Biochemist: Which surface does this minibinder cover on its target, a DUF2147 domain-containing protein from a Rhodospirillaceae bacterium?

The target is: MIPARRLSAFAAVFCLACGGSALADSGADPRGVWLTPGGNSHVEIAPCGDKLCGRIVWLKKPKNEKGQPLRDARNEKESLRSRPILGLPVLTGFPQEPTDGVWDDGKIYSPKTGKTFRSEMEMKGRDTLKVSGCRWIRCKSQTWKRVK

The starting binder is: MEELMEILGFEDEEEYEFMAQFFSEEELEEMAEKVQEAANYLSFEEAKMVAFISVVVEKEGDEELKEQFEEAKKSGNYSKLFSKLVRRLNAKAQ

Predicted complex (target, then binder):
């Protein structure tokens, strides 16, 4: 294990701190803005501390029939029910780097049901993201499409 | 049957039916026993991970899986192996 070759690859590995965005060598980057199934919202995935998180940044229908902003009304915690849906964190806790092509150990929150599930993300091309929600061993997945 | 649903934390029959595609009733009973045993010293969530992995390893007899399980035991971190096996199982269900 020769330091000079490691230093050249380590300059690449040093650029791995840059390129620890190791996303460059896979071409796969979950950060960005994503359209959810049904076309009703955009979620922006971005760093949040040492993790990746996703927030709703656009809604097709941002207001209810009374002209009021949509709220997180189905949240199990009453103290959180007044939160607006716009800006709501819906993906949390994902690692910044994948393991075997999967960003695992995250969570996904559904404001439609008020429930949170264990979640994984996997890139299926540069503009397609598979997002899953799991209870114990049974999983369901969605396909999100990149907006930008 | 209903005791299995309670011990394994199934909320409905769809979860049981999903499991029954891959595991015999005897294997599910073994899994429930392992959950109860492991819950004496692990959280319920961890006990469910360990029980699932253990039954899968016994069922498949794969030396690589056995080694991965031993490494998870040493580190005390089962989540990576659990997630890998869950992904594999859900891929088979499609």

Structural biologist: It covers a patch of strands and loops, where the target's hydrophobic W136 and I137 lie between R135 and R138, near acidic D104, D105 and E120. The helical binder has 94 residues, so any higher number belongs to the target. All structures and outcomes here are model predictions, untested by experiment.

Biochemist: What does S to N at binder position 83 do?

Structural biologist: S83, in helix 6, only grazes the target's D104, D105 and E120. The variant ranks higher and becomes the running best. N83 hydrogen-bonds to D104 and D105, probably because its amide reaches carboxylates that serine cannot, although binder K80 loses its hydrogen bond to T99.

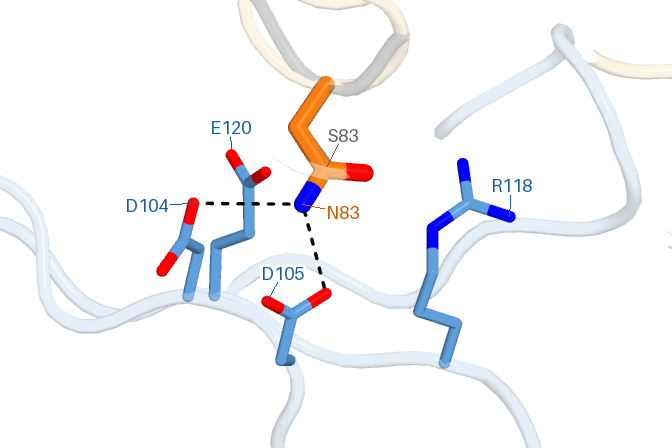
S to N at position 83 near D104, D105, R118 and E120, with the old side chain gray, the new one orange and target residues blue. Each close-up shows one of several predicted models, with close polar atoms joined by dashes; some don't hold up in repeat predictions, and the text doesn't count them.

Biochemist: And N to Q there?

Structural biologist: N83 bonds to both aspartates, and replacing it lowers predicted affinity. Glutamine keeps the bond to D105 but merely rests against D104, suggesting that the longer chain misplaces the amide.

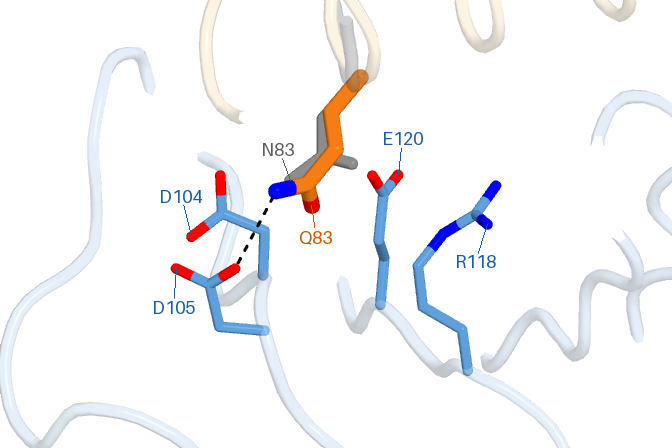
N to Q at position 83, with target D104, D105, R118 and E120.

Biochemist: What about N to E at both 83 and 90?

Structural biologist: Besides N83's bonds, this replaces those from N90, also in helix 6, to the target backbone at I137 and C139. The variant ranks far lower and cannot be placed reliably. Glutamate lacks the amide donor and may repel the aspartates, but neither substitution is isolated.

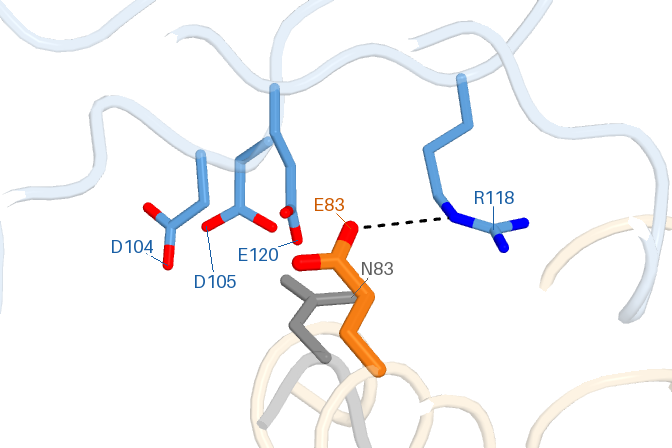
N to E at position 83, with target D104, D105, R118 and E120.

Biochemist: How does M to S at position 49 fare?

Structural biologist: M49, in helix 4, just brushes target W136. The ranking is essentially unchanged, so methionine stays. Serine's contact is equally faint, suggesting a peripheral position.

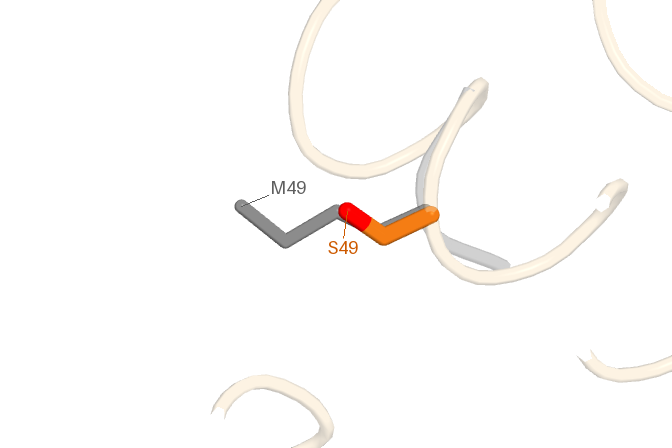
M to S at position 49, with no target residue near enough to draw.

Biochemist: Take K to Y at position 48 with K to N at 80.

Structural biologist: K48, in helix 4, lies against W136, while K80, in helix 6, forms salt bridges with D104 and D105. The pair is inferior by the score. Y48 reaches both W136 and I137, but binder L8, F10 and M19 leave W136, and N80 hardly meets D105. The lost salt bridges may outweigh the gains, though tyrosine could also contribute to the decline.

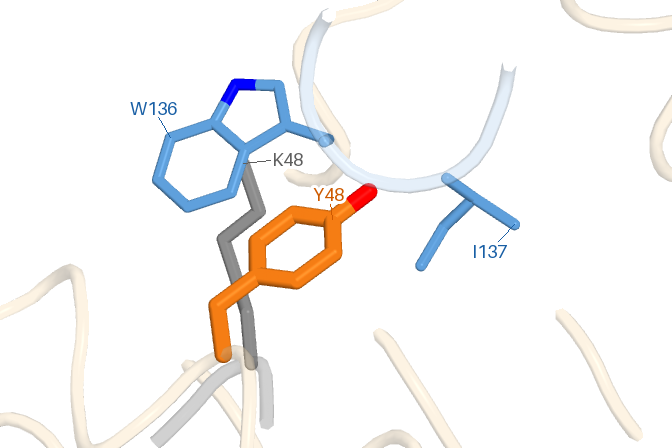
K to Y at position 48, with target W136 and I137.

Biochemist: What of F to L at position 18 with L to Y at 89?

Structural biologist: F18, in helix 2, sits against I137 and R138, and L89, in helix 6, skims I137. The predicted effect is negative. L18 keeps both partners, while Y89 has no persistent target contact. Leucine may cover less surface than the ring, but either substitution could be responsible.

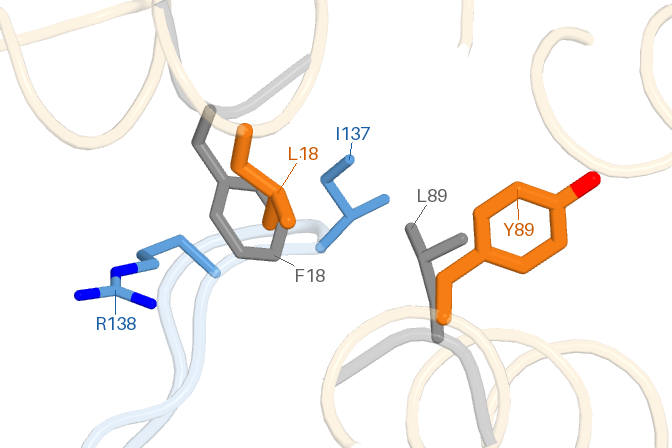
F to L at position 18 and L to Y at 89, with target I137 and R138.

Biochemist: And N to L at position 83?

Structural biologist: N83 hydrogen-bonds to the aspartates, and with leucine predicted affinity is much lower. L83 leans on R118 instead, and K80 loses its salt bridge to D105. Since leucine is close to asparagine in size, polarity seems to matter here.

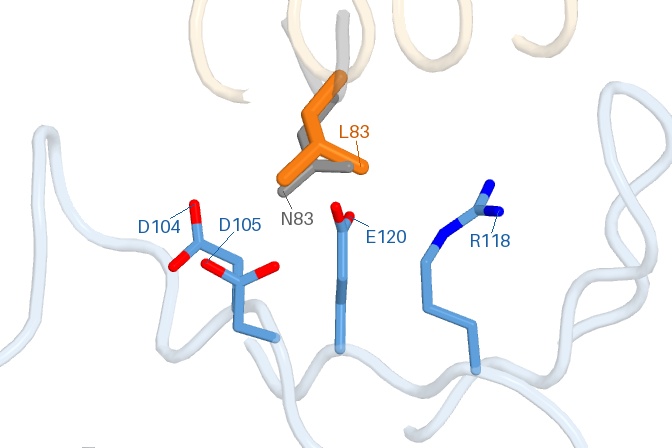
N to L at position 83, with target D104, D105, R118 and E120.

Biochemist: Suppose M to V at position 49 accompanies V to W at 86.

Structural biologist: M49 is marginal to W136, whereas V86, in helix 6, nestles against I137. This variant is far inferior by the score, with no dependable binding arrangement. As position 49 tolerates serine, crowding by tryptophan is the likelier cause, though unproven.

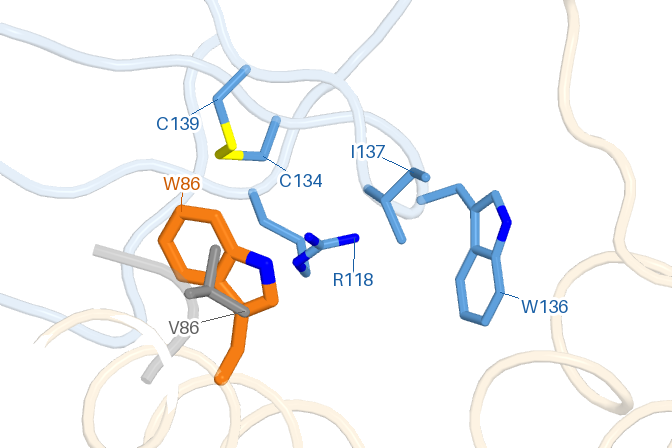
V to W at position 86, with target R118, C134, W136, I137 and C139.

Biochemist: How about F to Q at position 18 and F to E at 52?

Structural biologist: F18 and F52, the latter in helix 4, both contact I137. The predicted effect is strongly negative, and the binder's placement becomes uncertain. Polar replacements presumably strip hydrophobic cover from that isoleucine.

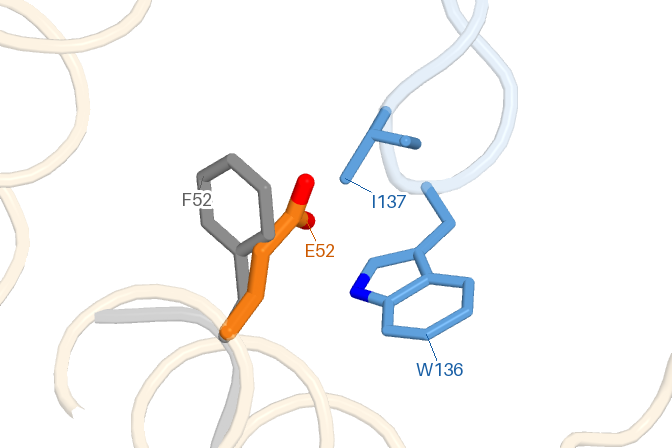
F to E at position 52, overlaid on the earlier design's pose, with target W136 and I137.

Biochemist: What happens with E to Q at position 14 and E to A at 15?

Structural biologist: These helix 2 glutamates form salt bridges, E14 with R138 and E15 with R135. The variant ranks lower. Both new residues only graze R138, so the lost charge pairing probably costs more than a new bond from N83 to R118 returns.

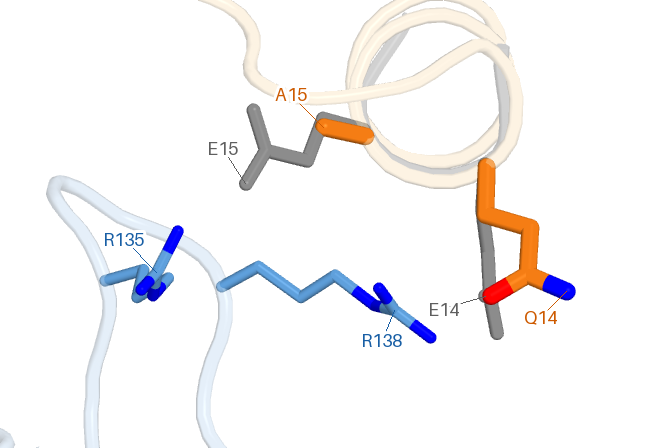
E to Q at position 14 and E to A at 15, with target R135 and R138.

Biochemist: And L to W at position 8 with N to V at 90?

Structural biologist: L8, in helix 1, rests on W136, and N90 bonds to the target backbone. Predicted affinity is far lower. The binder shifts, W8 scarcely reaches W136, and V90 has no lasting target contact. Valine's side chain cannot hydrogen-bond, but tryptophan's bulk may also be responsible.

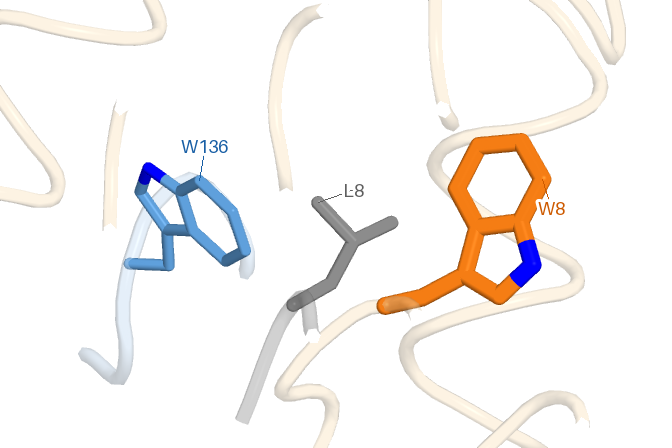
L to W at position 8, with target W136.

Biochemist: Consider F to Y at position 18 with F to R at 52.

Structural biologist: Both rings lie against I137, and F18 also meets R138. The variant ranks much lower, and its docking is unresolved. A charge beside I137 seems the harsher change, although the added hydroxyl is not assessed alone.

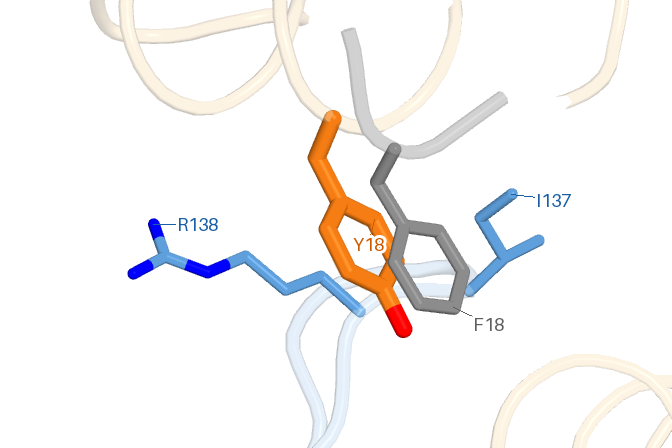
F to Y at position 18, with target I137 and R138.

Biochemist: What about K to W at position 48 with F to Y at 52?

Structural biologist: K48 contacts W136, and F52 contacts I137. The pair is superior by the score and joins N83 in the running best. W48 spans both target residues, while Y52 stays on I137. Binder G9 gains backbone hydrogen bonds with R135 and W136, and F44 meets W136 as L8, M19 and M31 leave it. The broad indole may suit this hydrophobic spot, but the gain belongs to the pair.

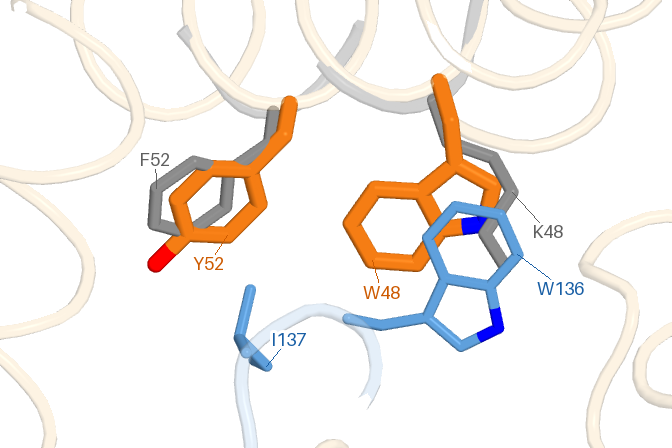
K to W at position 48 and F to Y at 52, with target W136 and I137.

Biochemist: How does E to W at position 14 compare?

Structural biologist: E14 forms a salt bridge with R138, and the substitution's predicted effect is negative. Tryptophan lies against the arginine, but its bulky, neutral ring apparently suits the site less well.

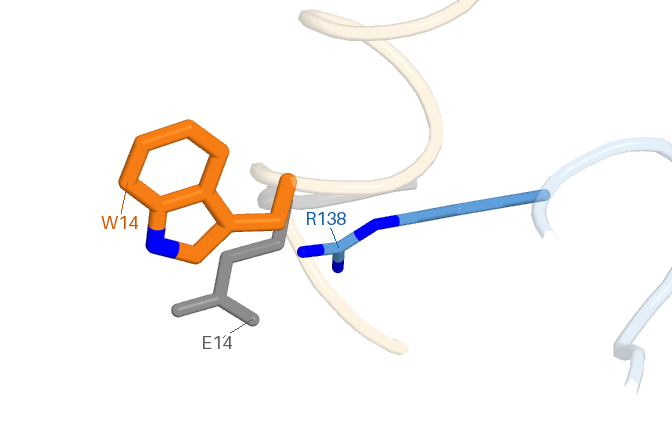
E to W at position 14, with target R138.

Biochemist: And E to D there?

Structural biologist: Again the old residue pairs with R138. The variant ranks about level, so glutamate stays. D14 hardly reaches the arginine, which suggests that nearby negative charge may suffice without a direct bridge.

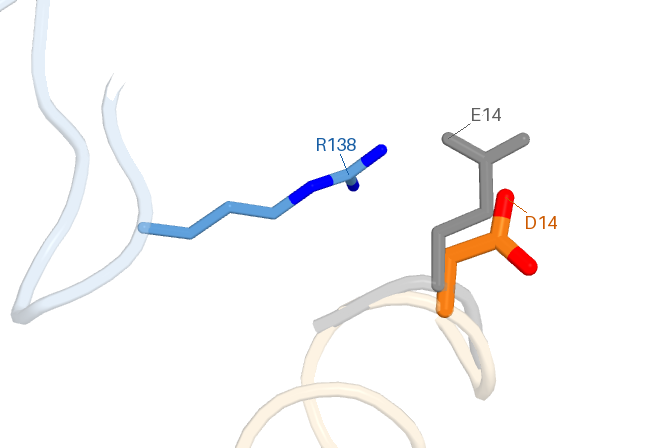
E to D at position 14, with target R138.

Biochemist: What of E to H at position 15 with F to L at 23?

Structural biologist: E15 bridges to R135, while F23, in a loop, has no consistent target contact. Predicted affinity is lower. H15 touches both arginines and bonds to R135's backbone, but the salt bridge and G9's backbone bonds disappear. Those losses probably matter, though L23, still off the target, could affect the fold.

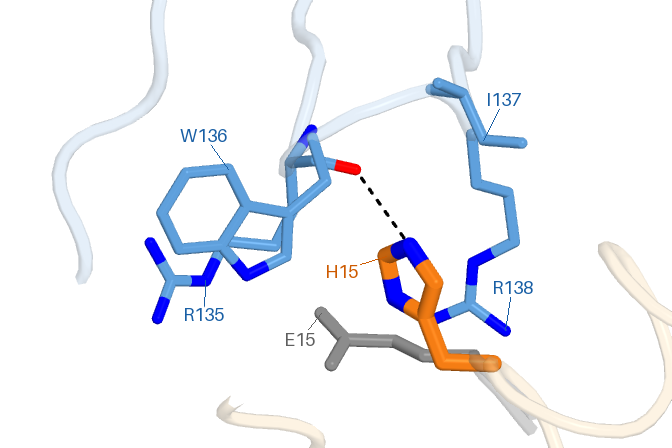
E to H at position 15, with target R135, W136, I137 and R138.

Biochemist: And W to Y at position 48?

Structural biologist: W48 covers W136 and I137. The variant is far inferior by the score. Tyrosine touches both too, but G9's bond to W136 and F10's contact with it vanish. With Y52 present, the larger ring seems to support the surrounding fit.

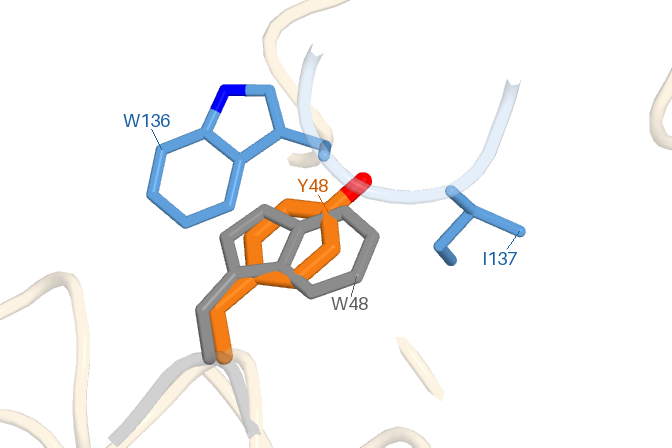
W to Y at position 48, with target W136 and I137.

Biochemist: Which design is best overall, and what does this target want?

Structural biologist: The design carrying W48, Y52 and N83 ranks far higher than the start, with a confidently predicted interface.

Its sequence is: MEELMEILGFEDEEEYEFMAQFFSEEELEEMAEKVQEAANYLSFEEAWMVAYISVVVEKEGDEELKEQFEEAKKSGNYSKLFNKLVRRLNAKAQ

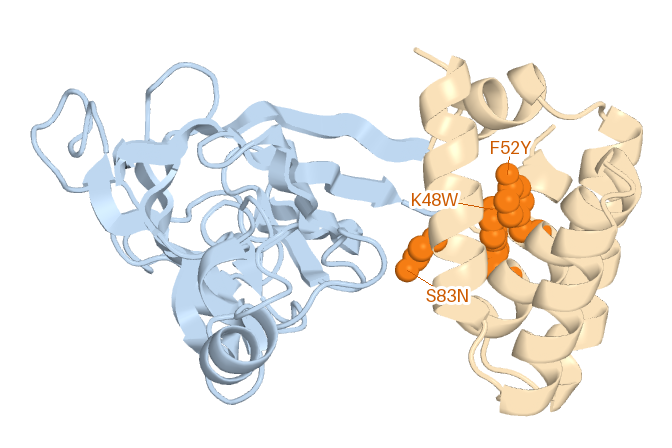
The final complex, with the target pale blue, the binder pale orange and side chains that differ from the start as orange spheres.

The predictions favor hydrophobic cover for the target's W136 and I137: tryptophan at binder position 48, aromatics at 18 and 52, and compact valine at 86. Around that center, they favor acids at 14 and 15 facing R138 and R135, K80 and R87 facing the acidic patch, and asparagines at 83 for the aspartates and 90 for the backbone. They disfavor longer or nonpolar residues at 83, tryptophan at 14 and tyrosine at 48. On the weaker evidence of paired substitutions, they also argue against charge at 52, bulk at 86 and losing the amide at 90.